Substitutions in an antibody Fv against a DUF3630 protein

The target is a DUF3630 domain-containing protein from Alteromonadaceae.

Target sequence: MQQLTAEALKQQASRQDELILLAFPLPDTPARANQFANRLGVVLDAVPQPPEWGADRMQVIYSAGELRFLLCIEWLCDAMWLEPAGGAASNTDTLWQHISSK

Starting Fv, numbered sequentially along each chain: VH: EVKLLESGGGLVQPGGSLKLSCAASGFTVLYSRMNWVRQAPGKGLEWIGEIFLLSGKTNYTPSLKDKFIISRDNAKNTLYLQMIKVRSEDTALYYCVRIGLGKLPYMSWGQGTLVTVSA VL: QAVVTQESALTTSPGETVTLTCRSSTGAVANVGYINWVQEKPDHLFTGLIGGTNRRAPGVPARFSGSLIGDKAALTITGAQTEDEAIYFCALYIKRQLVFGGGTKLTVL

The predicted pose of the binder on its target:
């Protein structure tokens, strides 16, 4: 598994439905999911909160200044994405710009 | 303005094959959970299967697994359903269904295309 | 083989509140991000109403709401209207399959 870089993230990110889809293989263990989430925080200069686990999903909230966003992994739909996590300053355009600046 | 337009239905003999198409606009099929669903005359809805966004992995109702192949052409933004060795019970309206992700988890339906299997 | 059960028919009147339910044979309804409600009108016109248990699709009137009630998914129409006469299907994601209920025919008289 290749370590996540800003360049890889930008190359694998695509926008649709007010989401930023991430075209990476989904982590196959909770430990690898946590590792991905932590590495994403480093790449995006964003501070993660502890993961929230559901039956077949994981969510992590990040803060980068006033920007708040969510990493979502849903194993049932084989999908991983970022989405804005509330607040007037947090929208898909702002999140996309943040990613693109790295 | 999500739009789904099924086509390719028609009359087919038992044992024949048929490939249905679903032309999509207003969204990208590659980035979507796409499904096929059918409704036989006087019957309820039956899920045939799905193709996962990005990876292209497929998943089917187990009893229908060897009867159908779901595929897509990302350049044409089109979803396909290949029907194999059709039988009279495959007579139905066939629907293309998109299911959104995250905050938009609802279904968008096409108008359906009719497949009639007659001896 | 999972079975999703709905009321076969319900009758209501304009202005009344009616609740349709959706039950899984495998136990309490789960995978709440995948619970959908669909309306069928003549002639075989299907419209997605609710996804993710309670998220209305664009253009769906506010009188339609989704929820969980006990072990079941529920669709509530608050102040039913004559144009709400239709067949309503729920869909649940069970054991990696999207499973539709048999549909509830709602009559509004």
């Amino acid at each position: 598994m290749q370590q996540l870089t800003a360049e890889a993230l930008k190359q694998q990110a695509s926008r649709q439905d007010e989401l930023i889809l991430l075209a990476f293989p989904l982590p196959d263990t909770p430990a690898r999911a946590n590792q991905f989430a932590n590495r994403l925080g480093v790449v995006l200069d964003a501070v993660p909160q502890p993961p929230e686990w559901g039956a077949d999903r994981m969510q992590v909230i990040y803060s980068a200044g006033e920007l708040r966003f969510l990493l979502c992994i849903e194993w049932l739909c084989d999908a991983m994405w970022l989405e804005p996590a509330g607040g007037a300053a947090s929208n898909t355009d702002t999140l996309w710009q943040h990613i693109s600046s790295k | 303005e999500v739009k789904l337009l099924e086509s390719g239905g028609g009359l087919v003999q038992p044992g024949g094959s048929l490939k249905l198409s679903c032309a999509a606009s207003g969204f990208t099929v590659l980035y979507s959970r796409m499904n096929w669903v059918r409704q036989a005359p006087g019957k309820g809805l039956e899920w045939i299967g799905e193709i996962f966004l990005l990876s292209g992995k497929t998943n089917y109702t187990p009893s229908l697994k060897d009867k159908f192949i779901i595929s897509r052409d990302n350049a044409k933004n089109t979803l396909y359903l290949q029907m194999i060795k059709v039988r009279s019970e495959d007579t139905a309206l066939y629907y293309c269904v998109r299911i959104g992700l995250g905050k938009l988890p609802y279904m968008s339906w096409g108008q359906g295309t009719l497949v009639t299997v007659s001896a | 083989q999972a079975v999703v059960t709905q009321e076969s028919a319900l009758t209501t009147s304009p202005g009344e509140t009616v609740t349709l339910t959706c039950r899984s044979s495998t136990g309490a309804v789960a995978n709440v991000g995948y619970i959908n409600w669909v309306q069928e009108k003549p002639d075989h016109l299907f419209t997605g109403l609710i996804g993710g248990t309670n998220r209305r699709a664009p253009g769906v009137p506010a009188r339609f709401s989704g929820s969980l009630i006990g072990d079941k998914a529920a669709l509530t129409i608050t102040g039913a209207q004559t144009e709400d006469e239709a067949i309503y299907f729920c869909a649940l994601y069970i054991k990696r399959q999207l499973v539709f209920g048999g549909g509830t025919k709602l009559t509004v008289l």

All structures and binding effects described here are computed predictions, and none has been measured.

The first mutant combines heavy L54V/L104Y with light Y34R, and predicted affinity falls sharply. In the starting design, heavy Leu54 rests against target Ala23 and heavy Leu104 against target Asp17, while light Tyr34 hydrogen bonds to target Glu74 and covers target Leu76 and Cys77. The mutant cannot be placed reliably on the target, so there are no new contacts to explain the loss. The starting design remains the parent sequence.

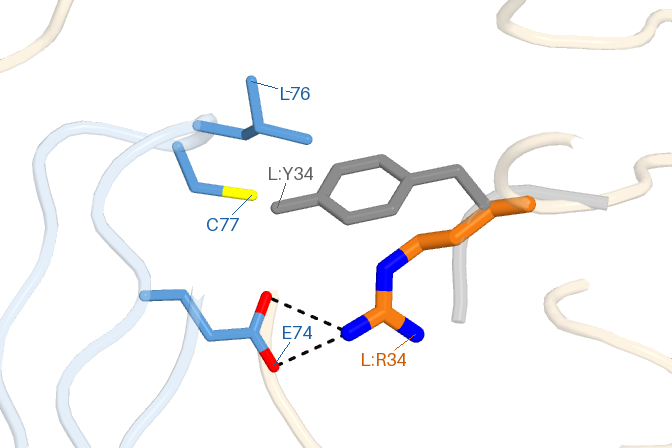
Light Y34R beside target Glu74, Leu76 and Cys77, with the old side chain in gray, the new one in orange and target residues in blue. Throughout, dashed lines are the polar contacts of just the one model drawn; a bond that most other predictions lack is treated as absent in the text.

With heavy F27S/L54Y/G102V, computed binding goes far down. Heavy Phe27 only grazes target Gln16 in the parent sequence, and heavy Gly102 lies at the edge of target Leu19, Trp81 and Glu83. Added bulk at heavy 102, or at heavy 54 beside target Ala23, might crowd the interface, but the modelled complex is too uncertain to confirm this.

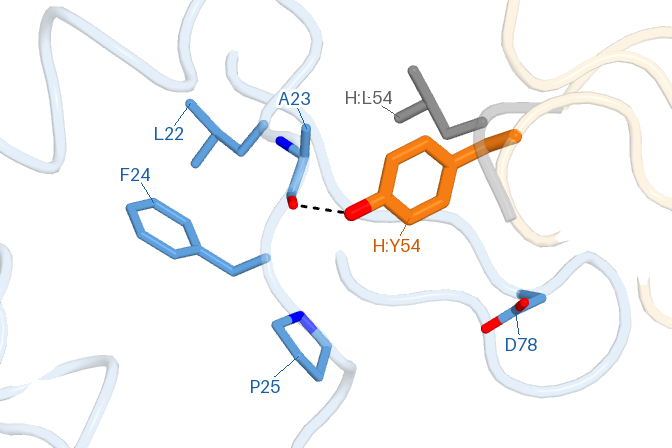
Heavy L54Y with target Leu22, Ala23, Phe24, Pro25 and Asp78.

The heavy R33W/L104R mutant is expected to be a much weaker binder. It puts a bulky ring where heavy Arg33 lies against target Cys77, and a positive charge where heavy Leu104 meets target Asp17. Arginine beside aspartate looks attractive on paper, yet no dependable binding arrangement emerges.

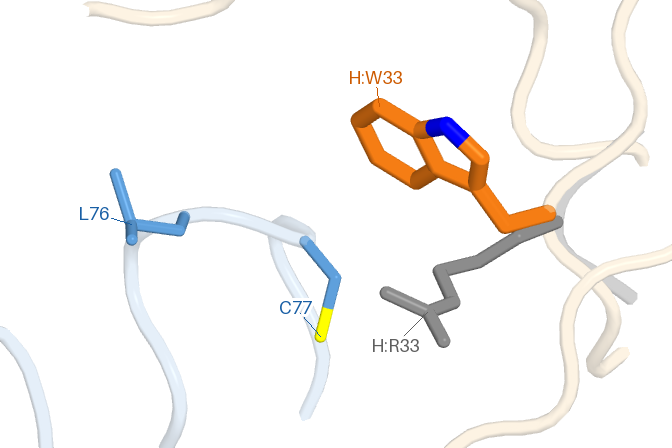
Heavy R33W, overlaid on the pose of the parent sequence, near target Leu76 and Cys77.

Heavy F52Y/K103R makes predicted affinity fall steeply. In the parent sequence, heavy Phe52 leans on target Asp78, and heavy Lys103 donates a hydrogen bond to the backbone of target Pro84. Both substitutions are conservative, but the mutant's position on the target is unresolved and the loss goes unexplained.

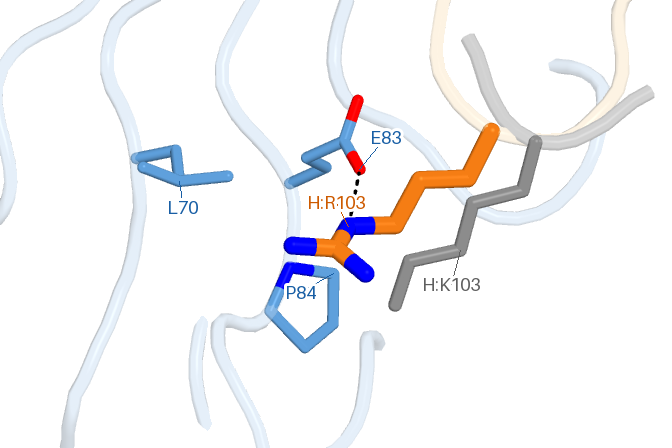
Heavy K103R near target Leu70, Glu83 and Pro84.

For heavy F27L/T28H/S55A, computed binding goes down by a wide margin. Heavy Phe27 and Thr28 sit by target Gln16, the threonine making a backbone hydrogen bond, and heavy Ser55 hydrogen bonds to target Asp78. Alanine has no hydroxyl to offer that carboxylate, which may contribute, although there is no trustworthy mutant complex to inspect.

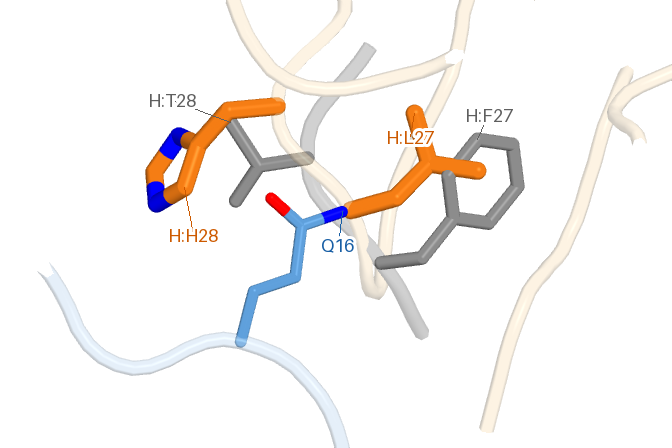
Heavy T28H and F27L beside target Gln16.

Combining heavy F52I with light N31M/Y34M gives what is expected to be a far weaker binder. Isoleucine replaces the ring against target Asp78, and light Asn31 had only brushed target Leu76. Methionine is unlikely to reproduce the hydrogen bond from light Tyr34 to target Glu74. Again no convincing complex forms in the prediction, and the parent sequence is unchanged.

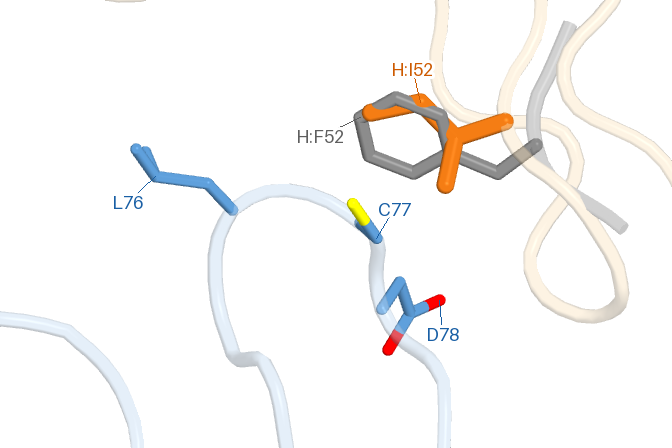
Heavy F52I with target Leu76, Cys77 and Asp78.

With heavy F52K/L53P/L104Y, predicted affinity rises. Heavy Lys52 keeps the contact with target Asp78 and adds a hydrogen bond to the backbone of target Leu76. Heavy Tyr104 still meets target Asp17, and now also touches and hydrogen bonds to target Glu18. Both plausibly suit these acidic patches better than the nonpolar side chains they replace.

Heavy Pro53 gives up the leucine's packing against target Leu21 and Ala79, though heavy Leu101 picks up the alanine. Backbone hydrogen bonds between heavy Tyr31 and target Gln16, and between heavy Lys103 and target Pro84, also drop out. The three substitutions share the credit and enter the parent sequence together.

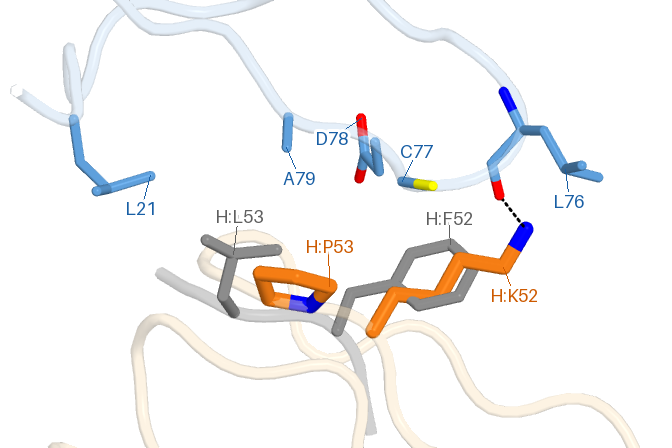
Heavy F52K and L53P with target Leu21, Leu76, Cys77, Asp78 and Ala79.

The next mutant pairs heavy K103P with light V32D, and computed binding goes up. Heavy Lys103 had been left skimming target Glu83 and Pro84, whereas proline settles against target Leu19 and Glu83 and may stiffen CDR-H3. Light Val32 had no lasting contact, but the aspartate makes a backbone hydrogen bond with target Arg57, whose charge it also complements. Heavy Tyr104 trades its hydrogen bond to target Glu18 for contact with target Leu19. Both substitutions are kept.

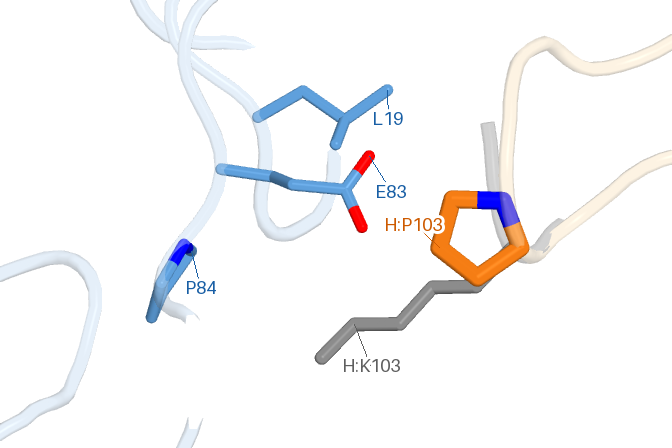
Heavy K103P beside target Leu19, Glu83 and Pro84.

The heavy L54V/P105R mutant is expected to be a stronger binder. Valine touches target Ala23 as leucine did. Heavy Pro105 made no stable contact, while arginine forms a salt bridge with target Glu74, albeit close to the like charge of target Arg57.

That bridge is a likely, though not isolated, source of the gain. It comes despite lost packing between heavy Tyr31 and target Gln16 and between heavy Pro103 and target Leu19, and a lost salt bridge from light Arg96 to target Asp56. This mutant becomes the parent sequence, which now holds two substitutions from the very first mutant: a poor combination does not condemn each member.

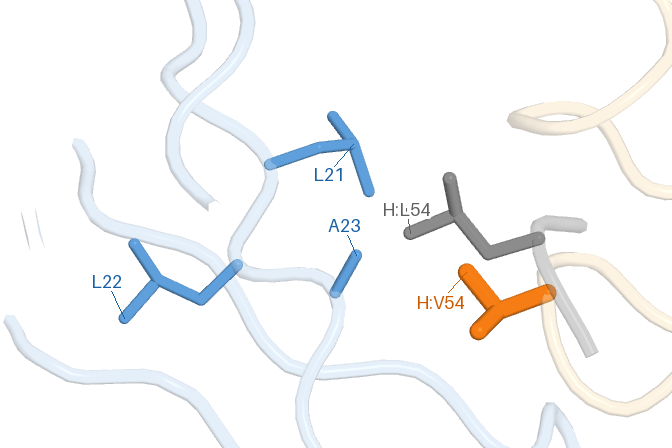
Heavy L54V near target Leu21, Leu22 and Ala23.

Light Y34R/K95G leaves predicted affinity about level. By now light Tyr34 hydrogen bonds to target Asp56 and Glu74 while covering target Leu76 and Cys77. Arginine makes salt bridges to both acids, but loses the packing and approaches target Arg57, and light Tyr93 slips off target Leu76. These effects appear to cancel. Light 95 has no persistent contact as either residue, and neither substitution is retained.

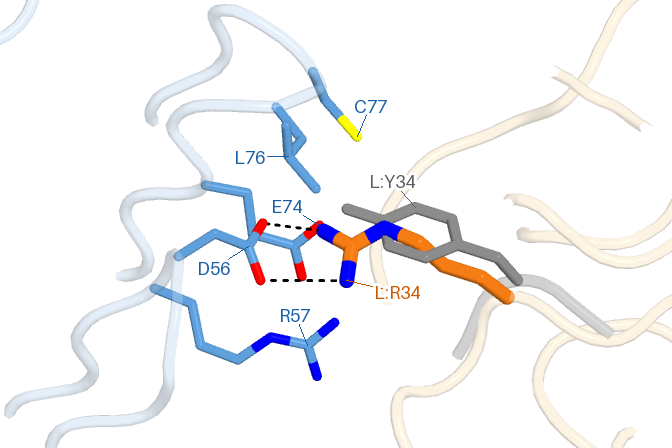
Light Y34R among target Asp56, Arg57, Glu74, Leu76 and Cys77.

Heavy R33E/Y104H sends computed binding sharply down. Glutamate reverses the charge beside target Cys77, near the acidic target Asp78, and histidine shrinks the ring lying across target Asp17 and Leu19. Repulsion and lost packing are both possible, but the mutant has no reliable placement against which to check them.

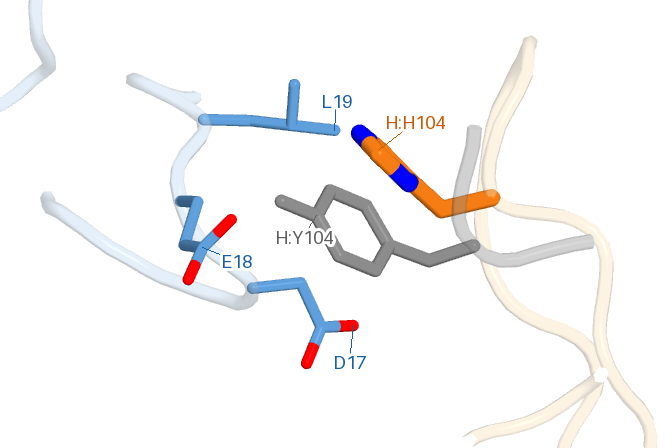
Heavy Y104H with target Asp17, Glu18 and Leu19.

When heavy Y31F joins light Y34V/Y93E, predicted affinity falls a long way. Heavy Phe31 retains packing against target Ser14 and Leu21 and reaches target Ala23. However, it lacks the tyrosine's hydrogen bond to target Ser14 and the backbone bond to target Gln16, which the parent sequence has regained. Light Val34 and Glu93 both disengage, giving up their hold on target Leu76, and light Asp32 loses its bond to target Arg57. The damage probably spans both chains.

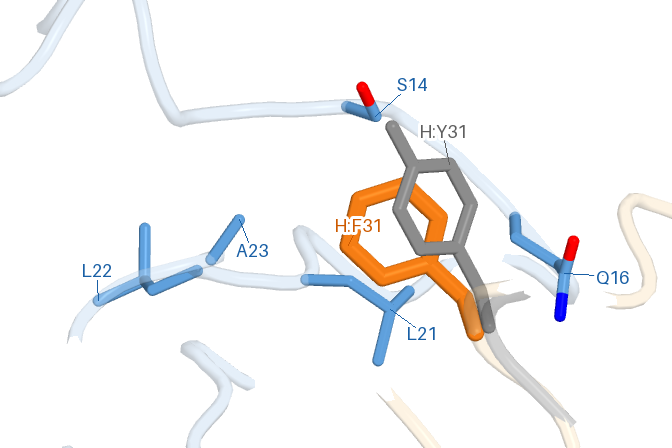
Heavy Y31F with target Ser14, Gln16, Leu21, Leu22 and Ala23.

With heavy L30R/K57H and light R96K, computed binding goes up. Heavy Arg30 just reaches target Ala23, where leucine had no regular contact. Heavy His57 surrenders the lysine's salt bridge and only grazes target Asp78, while light Lys96 rests on target Leu76 as arginine did. These contacts do not explain the gain. All three substitutions pass into the parent sequence.

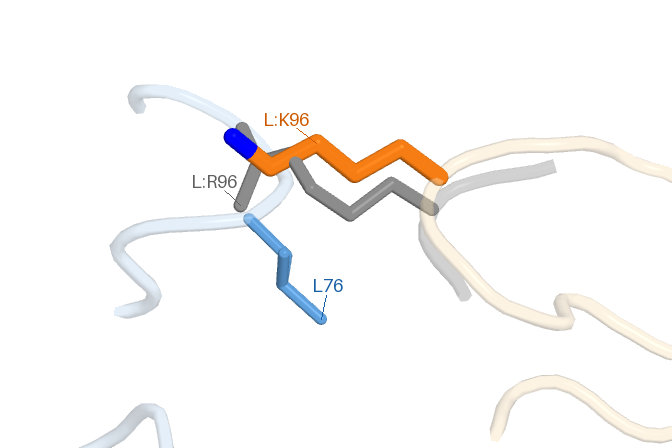
Light R96K beside target Leu76.

A mutant carrying heavy R33Y/Y104N and light Y34K is expected to be a much weaker binder. Heavy Tyr33 stays against target Cys77 and adds a hydrogen bond to its backbone. Heavy Asn104 bonds to the backbone of target Asp17 but no longer covers target Glu18 and Leu19. Light Lys34 forms salt bridges with target Asp56 and Glu74, keeping target Cys77 but releasing target Leu76. Heavy Leu101 shifts from target Ala79 and Trp81 to Leu19 and Leu21, and heavy Ser55 loses packing against target Asp78. New polar bonds apparently cannot repay the disturbed fit.

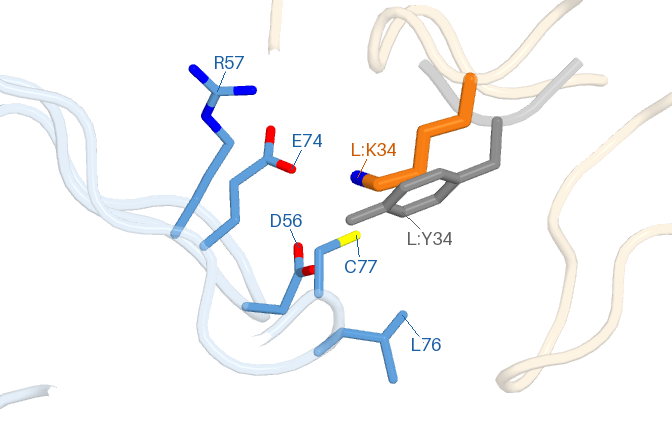
Light Y34K near target Asp56, Arg57, Glu74, Leu76 and Cys77.

For heavy R98Y/R105K with light Y34L, predicted affinity falls greatly. At heavy 98, a salt bridge to target Asp17 becomes a hydrogen bond. Heavy Lys105 keeps the bridge to target Glu74 and avoids target Arg57, but light Leu34 holds only target Leu76. Heavy Tyr31 loses its hydrogen bonds and heavy Ser55 its packing, although heavy Leu101 gains target Cys77. Weaker pairing with the target's acids is a reasonable partial explanation.

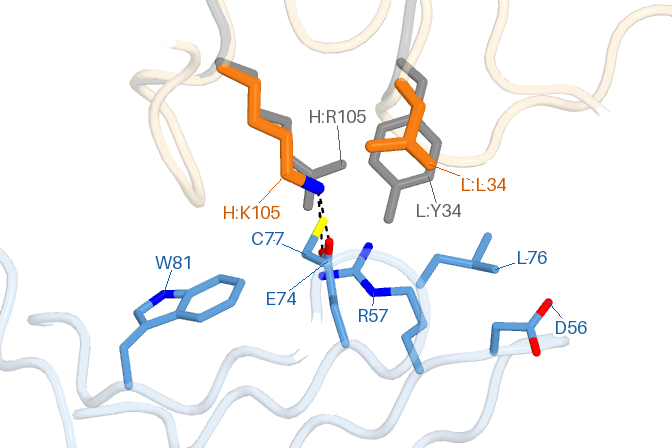
Light Y34L and heavy R105K with target Asp56, Arg57, Glu74, Leu76, Cys77 and Trp81.

Heavy R33F/L101I plus light Y34R takes computed binding steeply down. Heavy Phe33 still touches target Cys77, and heavy Ile101 keeps target Trp81 while exchanging target Ala79 for Leu19 and Leu21. Light Arg34 again swaps packing for salt bridges. Target Arg57 is no longer close to heavy Arg105, but it also loses its bond with light Asp32. Because light Y34R was tolerated alongside K95G, suspicion falls more on the heavy substitutions, though the background differs. The parent sequence stands.

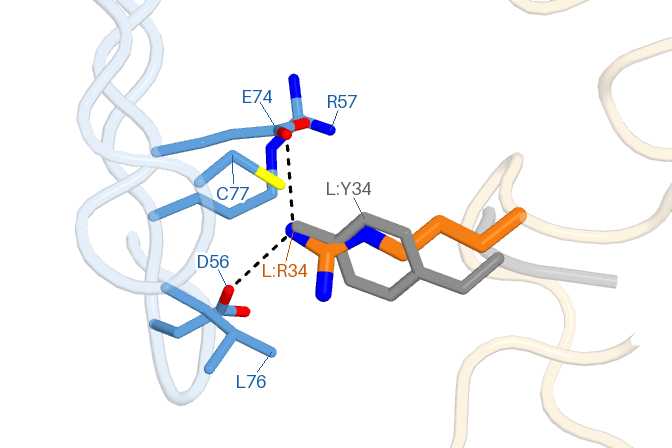
Light Y34R beside target Asp56, Arg57, Glu74, Leu76 and Cys77.

The best design overall carries heavy L30R/F52K/L53P/L54V/K57H/K103P/L104Y/P105R and light V32D/R96K. Its interface is modelled with confidence, and it is expected to be a far stronger binder than the starting Fv.

Final sequence: VH: EVKLLESGGGLVQPGGSLKLSCAASGFTVRYSRMNWVRQAPGKGLEWIGEIKPVSGHTNYTPSLKDKFIISRDNAKNTLYLQMIKVRSEDTALYYCVRIGLGPYRYMSWGQGTLVTVSA VL: QAVVTQESALTTSPGETVTLTCRSSTGAVANDGYINWVQEKPDHLFTGLIGGTNRRAPGVPARFSGSLIGDKAALTITGAQTEDEAIYFCALYIKKQLVFGGGTKLTVL

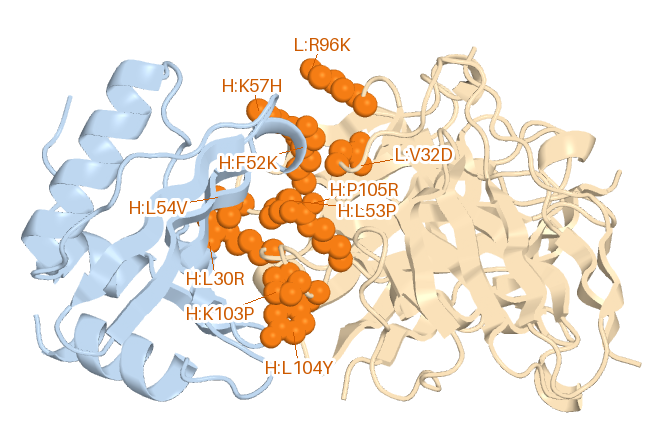
The whole final complex, with the target in pale blue, the binder in pale orange and side chains that differ from the start as orange spheres.

The predictions favor a binder that offers positive charges and hydrogen bond donors to the target's acids while covering the nonpolar surface beside them. In CDR-H3, that means heavy Arg98 at target Asp17, heavy Arg105 at target Glu74, and a large polar ring, heavy Tyr104, across target Asp17 to Leu19. Nonpolar heavy Leu101 covers target Ala79 and Trp81, and compact heavy Pro103 sits against target Glu83. Heavy Lys52 and Ser55 provide donors around target Leu76 and Asp78, heavy Val54 suffices at target Ala23, and heavy Thr28, Tyr31 and Ser32 hydrogen bond along the strand bearing target Ser14 and Gln16. Light Tyr34 supplies both hydrogen bonds and packing, supported by light Asp32 at target Arg57 and light Lys96 at target Leu76.

The predictions disfavor aliphatic residues at light 34, small replacements for heavy Tyr104, removal of the hydroxyls at heavy 31 and 55, and aromatic or acidic replacements for heavy Arg33. Each of these appears only alongside other substitutions, so the cautions are inferences. More broadly, an added salt bridge seems to offer little predicted benefit when the side chain making it gives up good packing of its own.